Scientist: The target is a bacterial nucleotidyltransferase domain-containing protein, with this sequence: MMRNDKYFLDALDKIKNLLSTIALRGSVYIFGSSVKESYKSTSDIDIAVLSDDKKKVILLKSEIEELNIPYKVDLIDLKEAGEKIREEILKDGVLIWKS

The starting minibinder is: SEKERLEEVFIRILEIFTGYARALREGGPRFVDSEVIIRDIEREARGVDSEYIRALIRFVREIASSSGNGKISREALKAIMRFVRELLRAVEAQ

Co-folded model of the target and the binder:
Amino acid sequence: MMRNDKYFLDALDKIKNLLSTIALRGSVYIFGSSVKESYKSTSDIDIAVLSDDKKKVILLKSEIEELNIPYKVDLIDLKEAGEKIREEILKDGVLIWKS
Amino acid sequence: SEKERLEEVFIRILEIFTGYARALREGGPRFVDSEVIIRDIEREARGVDSEYIRALIRFVREIASSSGNGKISREALKAIMRFVRELLRAVEAQ
Repeated sequence: MMRNDKYFLDALDKIKNLLSTIALRGSVYIFGSSVKESYKSTSDIDIAVLSDDKKKVILLKSEIEELNIPYKVDLIDLKEAGEKIREEILKDGVLIWKS
Repeated sequence: SEKERLEEVFIRILEIFTGYARALREGGPRFVDSEVIIRDIEREARGVDSEYIRALIRFVREIASSSGNGKISREALKAIMRFVRELLRAVEAQ
């Protein structure tokens, strides 16, 4: 596990529960500072989603804004991202969900 | 279909309101005017005659009235977004 403190792992669990409840079909990655050794305890959680179901991605974004966790969660839609950013995330990101 | 049009209206509304909720979280304005929210709903629902849309506008106005100044806090906006998702689920179940 990249970042592994208790509050981060609890936040990951809440995000995974949202993904399950929405029944998102696709892949979700963590990237950015959370996959690096130099993260700060207040660092944002950067999430990337790759999914053909745009409506569920919009629903996920709306639910994420309501999460009661001590981090800002930023979500990137990989289908709308530039090619270089998408390639970097698919290469270096950590897969946390696949359905 | 008319059902699919209404679903798309609510999805677009959710996307807009998510943007507002994010801006309020990032430390910009502390509130959004309820009239901005209502105009957004009316714009996205143009050409759609639905009790679900009227219910949403009524809910926003009730929240704005409770605030006493017509301004919608981030917490109030999250309640509005929850209601939009409930309405969307109701439309989908038709």

Colleague: Every structure and every effect on binding here is a computed estimate, untested by experiment.

Scientist: What does R85N do? The binder's Arg85, on helix 4, packs against the target's Leu59 and Glu63, hydrogen-bonds to Ser62 and forms salt bridges with Glu63 and Glu66.

Colleague: It is predicted to be very damaging. The model can no longer place the binder with confidence. Asparagine is short and neutral, so it probably cannot reach across this acidic patch or complement its charge.

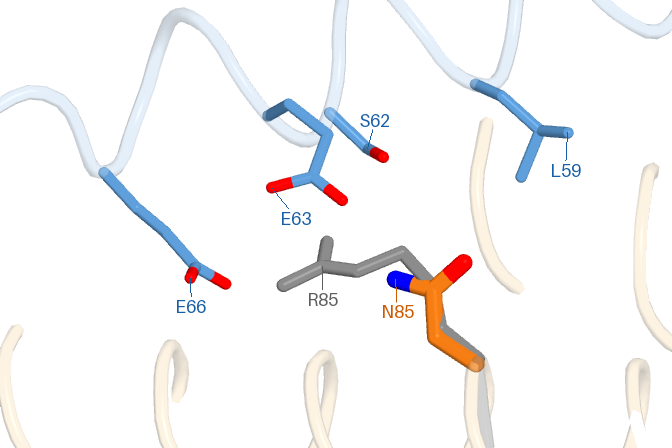
R85N overlaid on the starting pose near the target's Leu59, Ser62, Glu63 and Glu66, with the old side chain gray, the new one orange and target residues blue. Throughout, dashed lines are the polar contacts of just the one model drawn; some don't hold up in repeat predictions, and the text doesn't count them.

Scientist: And R22I, on helix 1? The binder's Arg22 forms a salt bridge with the target's Asp74.

Colleague: That is predicted to be tolerated, without a gain, so the starting design remains the running best. Ile22 packs against the target's Glu65, while the binder's Arg25 ends up near the target's like-charged Lys72. The lost salt bridge seems dispensable, or perhaps the new packing compensates.

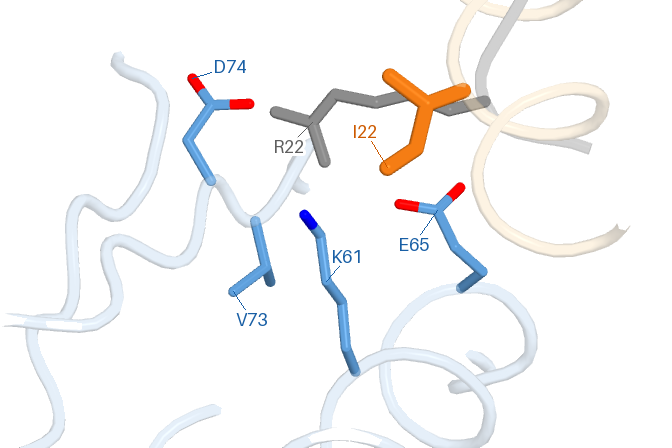
R22I with the target's Lys61, Glu65, Val73 and Asp74.

Scientist: What about R85Y, putting an aromatic ring where the arginine meets the target's Leu59, Ser62, Glu63 and Glu66?

Colleague: This variant is far less likely to bind, by the model, and has no reliable docked arrangement. Tyrosine offers bulk and a hydrogen-bonding group, which suggests that those cannot replace a flexible, positive side chain beside the glutamates.

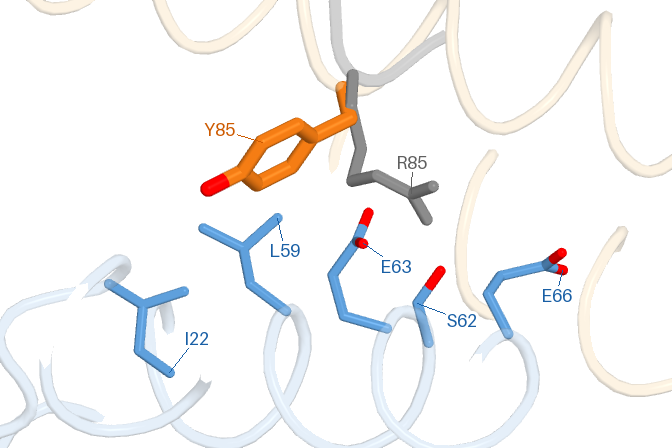
R85Y near the target's Leu59, Ser62, Glu63 and Glu66.

Scientist: R74H changes another helix 4 arginine. The binder's Arg74 makes a salt bridge with the target's Glu65 and a hydrogen bond to its backbone.

Colleague: The substitution is predicted to be harmless, though no improvement. His74 keeps no stable contact with the target. The binder's Arg25 also pairs with Glu65 in the starting design, which may make Arg74 redundant.

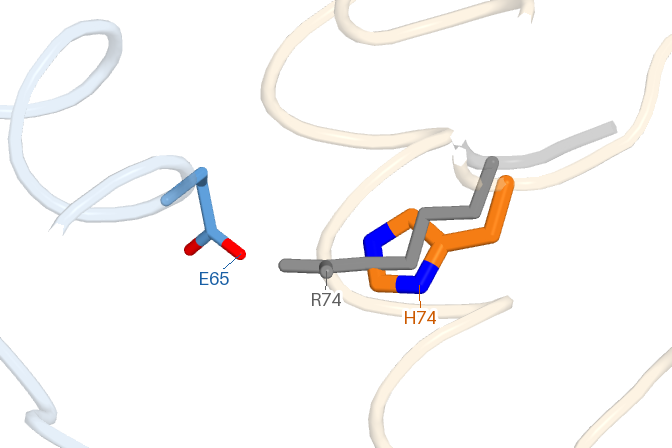
R74H beside the target's Glu65.

Scientist: How does E15K/R22A fare? The binder's Glu15 rests against the target's Ile58, and Arg22 pairs with the target's Asp74.

Colleague: It is predicted to bind worse. Lys15 still rests on Ile58, while Ala22 gives up the salt bridge and only grazes the target's Glu65. Isoleucine loses that bridge without penalty, so the cause may be alanine's meager packing or a positive Lys15 near the target's Lys61. The pair doesn't separate these possibilities.

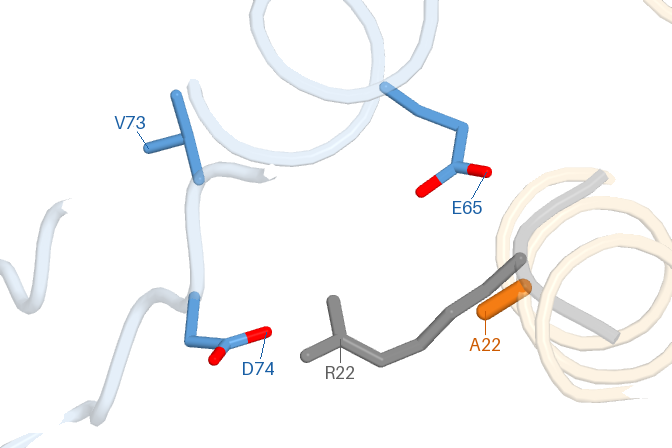
R22A with the target's Glu65, Val73 and Asp74.

Scientist: Consider I11Y/R74E. The binder's Ile11, on helix 1, packs against the target's Lys55, Ile58 and Leu59, and Arg74 holds the target's Glu65.

Colleague: Together they are expected neither to help nor to hurt, and neither is kept. Tyr11 covers the same patch, and Glu74 has no lasting contact. Elsewhere, the binder's Leu14 reaches the target's Ile58, while its Arg25 and Lys78 hydrogen-bond to the target backbone at Val73 and Glu65, respectively. Both substitutions could be neutral, or their effects could cancel.

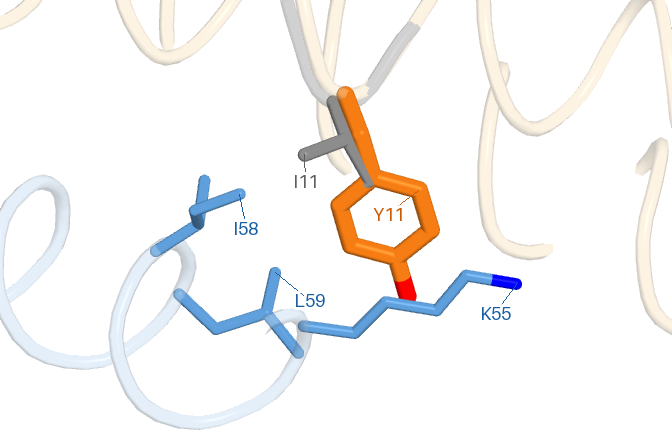
I11Y against the target's Lys55, Ile58 and Leu59.

Scientist: What happens with L14Q? The binder's Leu14 lies against the target's Ser62.

Colleague: It is expected to hurt badly, and the model finds no convincing way to dock it. Position 14 faces the target helix near Ile58 and Leu59. Burying a polar amide there probably costs hydrogen bonds to water without supplying replacements.

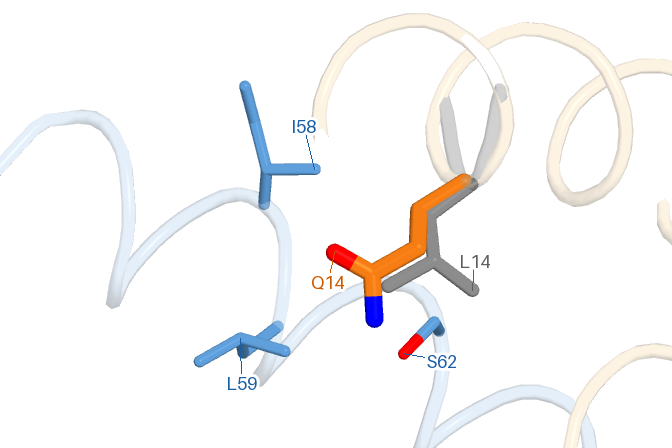
L14Q overlaid on the starting pose near the target's Ile58, Leu59 and Ser62.

Scientist: I11V shortens the binder side chain that sits on the target's Lys55, Ile58 and Leu59. What is the effect?

Colleague: The model rates it about as likely to bind as the running best. Val11 keeps Lys55 and Ile58 but loses Leu59. A smaller hydrophobic group apparently covers enough of the patch.

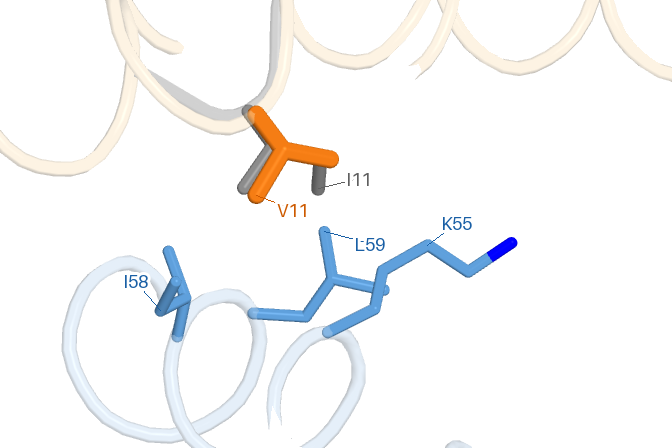
I11V against the target's Lys55, Ile58 and Leu59.

Scientist: And I11V/R85L? That changes both the binder's contact with the target's Lys55, Ile58 and Leu59 and its arginine beside Glu63 and Glu66.

Colleague: The pair is predicted to bind far worse, with no trustworthy placement on the target. Since I11V is tolerated alone, R85L is the likely cause. Leucine might pack against Leu59, but it offers the glutamates neither charge nor hydrogen bonds.

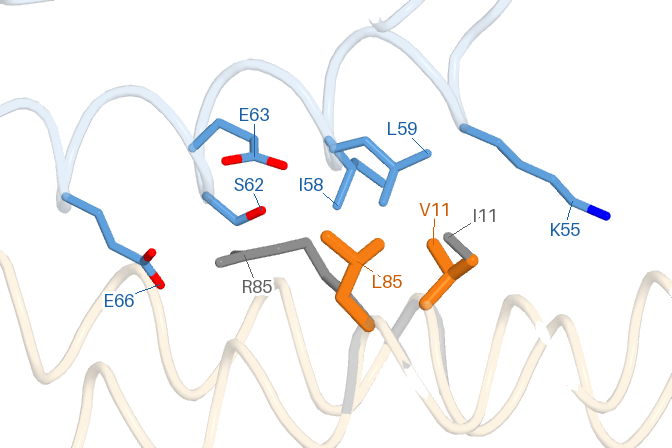
I11V/R85L overlaid on the starting pose near the target's Lys55, Ile58, Leu59, Ser62, Glu63 and Glu66.

Scientist: What does L14V do to the binder's contact with the target's Ser62?

Colleague: Predicted binding is essentially unchanged. Val14 packs against the target's Ile58 and Leu59 instead. Set beside the glutamine result, this suggests that staying nonpolar matters more here than the exact length.

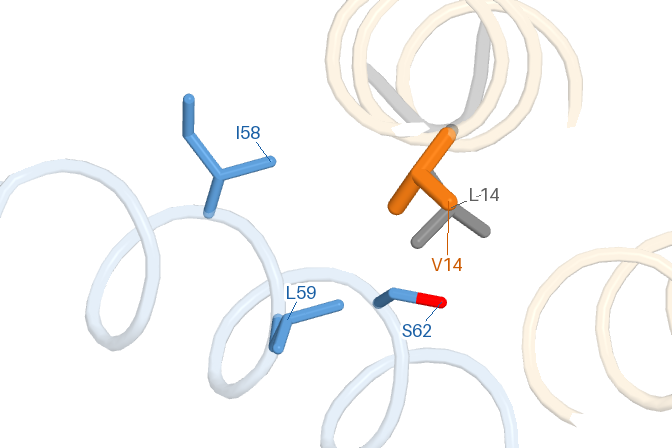
L14V with the target's Ile58, Leu59 and Ser62.

Scientist: The binder's Met81, on helix 4, also packs against the target's Ser62. How about M81L?

Colleague: It is predicted to be tolerated, but brings no advantage. Leu81 only brushes the target's Ser62 and Glu66, so the methionine's closer fit seems to contribute little.

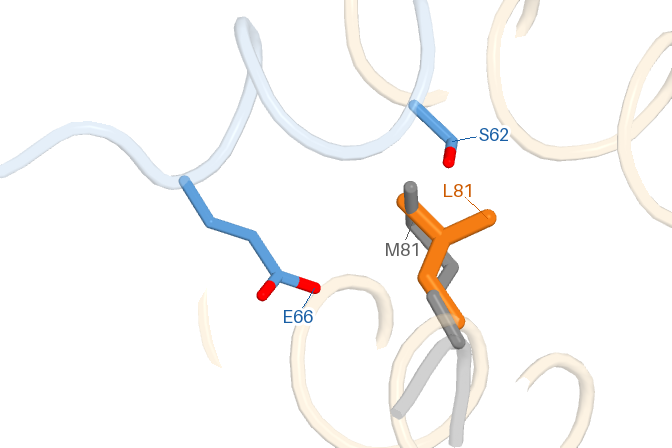
M81L near the target's Ser62 and Glu66.

Scientist: Take E7P/R85V. The binder's Glu7 has only a glancing contact with the target's Lys55, and Arg85 spans the patch from Leu59 to Glu66.

Colleague: That is predicted to be severely harmful, and the binder's position becomes uncertain. Valine lacks arginine's reach and charge, like the leucine before it. Proline could also distort helix 1, however, so the blame cannot be assigned to one substitution.

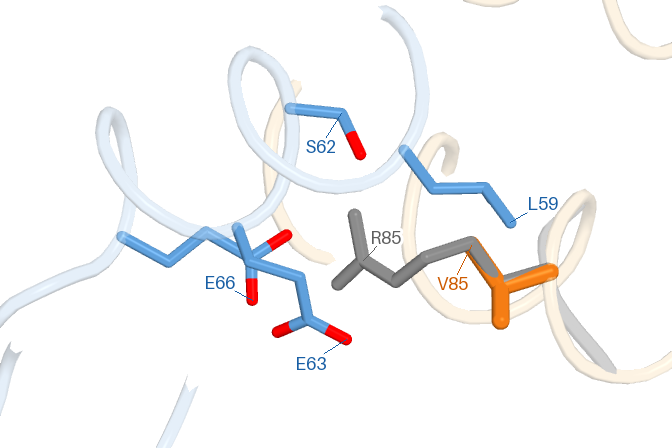
R85V overlaid on the starting pose near the target's Leu59, Ser62, Glu63 and Glu66.

Scientist: What about E8M/A21W? The binder's Glu8 just skims the target's Lys55, and Ala21 does the same to Glu65.

Colleague: It is predicted to bind much worse. Met8 packs against Lys55, and Trp21 packs against Glu65 and hydrogen-bonds to it. But the binder's Thr18 loses the target's Ser62, and its Arg74 lets go of Glu65. Losing the Arg74 contacts is harmless in other variants, so the large ring may be disturbing the wider fit, though Met8 could contribute too.

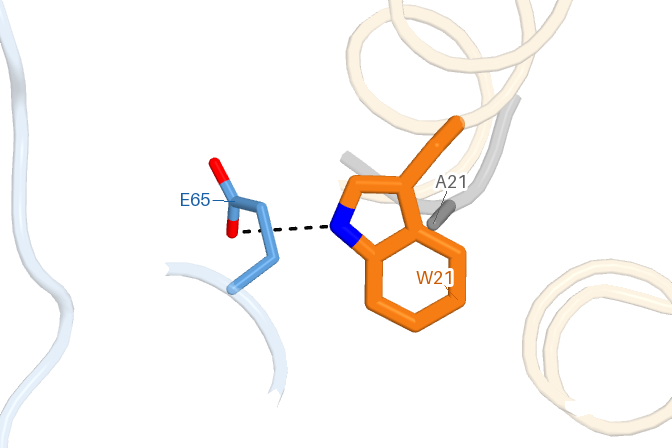
A21W beside the target's Glu65.

Scientist: How does E15D/E26K compare? The binder's Glu15 packs against the target's Ile58, and Glu26 sits close to the target's Asp74, which is also negative.

Colleague: It is predicted to bind better and becomes the running best, with both substitutions carried forward. Asp15 stays on Ile58, and Lys26 forms a salt bridge with Asp74. The binder's Glu7 also gains a salt bridge to the target's Lys55, and its Arg25 a hydrogen bond to the target's Val73 backbone. Turning repulsion into attraction at position 26 is a plausible explanation, but neither substitution is tested alone.

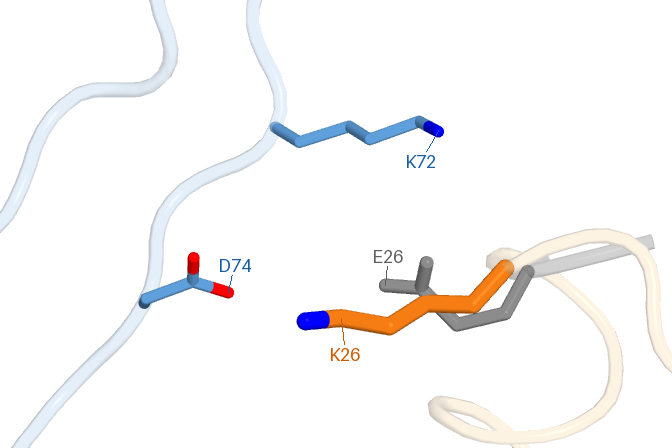
E26K with the target's Lys72 and Asp74.

Scientist: On that background, what does A21H do? The binder's Ala21 is in only faint contact with the target's Glu65.

Colleague: It is expected to hurt, so alanine stays. His21 packs against Glu65 and hydrogen-bonds to it, and the binder's Arg22 gains contacts with Glu65 and the Val73 backbone. Meanwhile, the binder's Lys26 loses its salt bridge to Asp74, and its Arg25 and Arg74 lose their hydrogen bonds to the target backbone. As with tryptophan, a ring here seems to make its own contacts at its neighbors' expense.

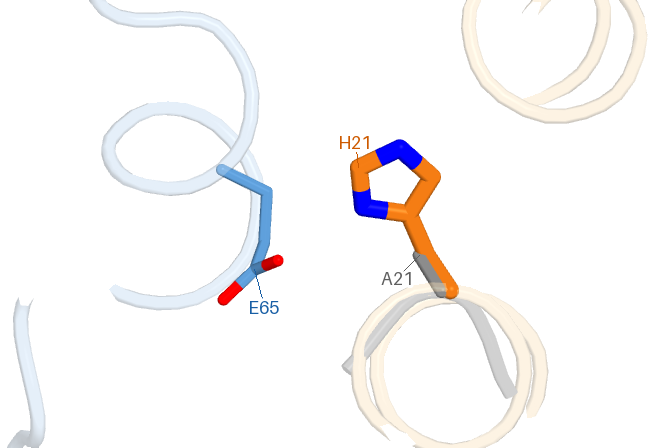
A21H beside the target's Glu65.

Scientist: And I11Y, added to the running best? The binder's Ile11 still lies on the target's Lys55, Ile58 and Leu59.

Colleague: It is predicted to be advantageous, and it is kept. Tyr11 touches the same residues, while the binder's Asp15 gains a salt bridge to the target's Lys61 and its Ala21 settles against Glu65. The broader ring may seat helix 1 more snugly. Its earlier pairing with R74E shows no gain, so either that substitution masks the benefit or the benefit depends on E15D/E26K.

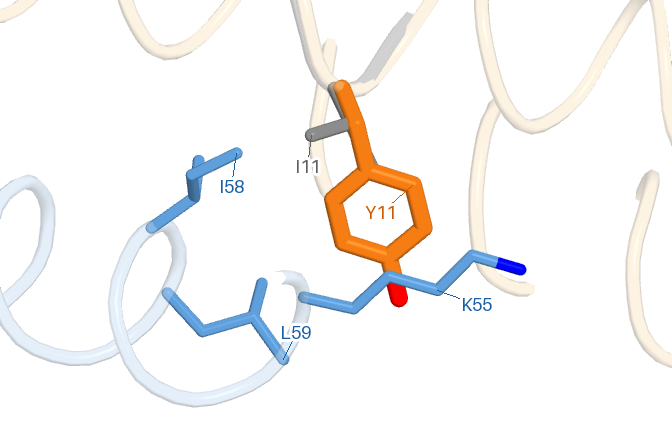
I11Y against the target's Lys55, Ile58 and Leu59.

Scientist: Which design comes out best overall?

Colleague: The one carrying I11Y/E15D/E26K, which has a confidently modeled interface and is predicted to bind better than the start: SEKERLEEVFYRILDIFTGYARALRKGGPRFVDSEVIIRDIEREARGVDSEYIRALIRFVREIASSSGNGKISREALKAIMRFVRELLRAVEAQ

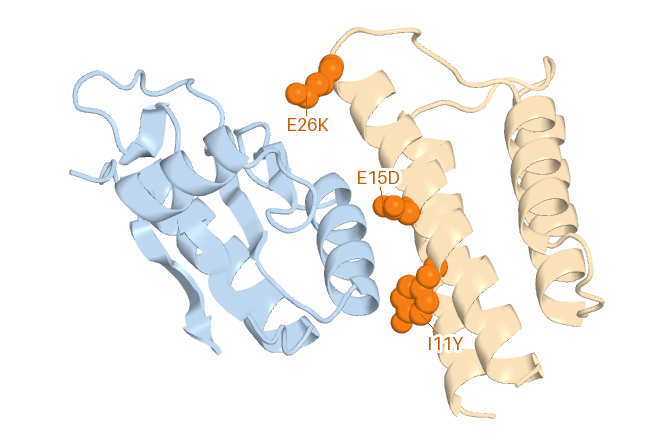
The whole final complex, with the target pale blue, the binder pale orange and the side chains changed by I11Y/E15D/E26K as orange spheres.

Scientist: So what does this target want from a binder?

Colleague: The predictions favor binder helices 1 and 4 lying against the target helix from Lys55 to Glu66. They most clearly favor arginine at binder position 85, facing the target's Glu63 and Glu66, and a nonpolar residue, leucine or valine, at position 14. Position 11 needs to cover the target's hydrophobic patch around Ile58, and tyrosine does best in the final background.

Around that core, the favored design matches charges. The binder's Glu7 and Asp15 meet the target's Lys55 and Lys61, its Arg82 meets Glu66, and its Arg22, Arg25 and Lys26 gather around the target's Asp74. Binder positions 22, 74 and 81 each accept some change, so a modeled contact is not necessarily an essential one.

The predictions argue against replacing Arg85, putting a polar residue at 14 or crowding position 21 with a ring. With less certainty, they also argue against leaving a negative charge at 26, next to the target's Asp74.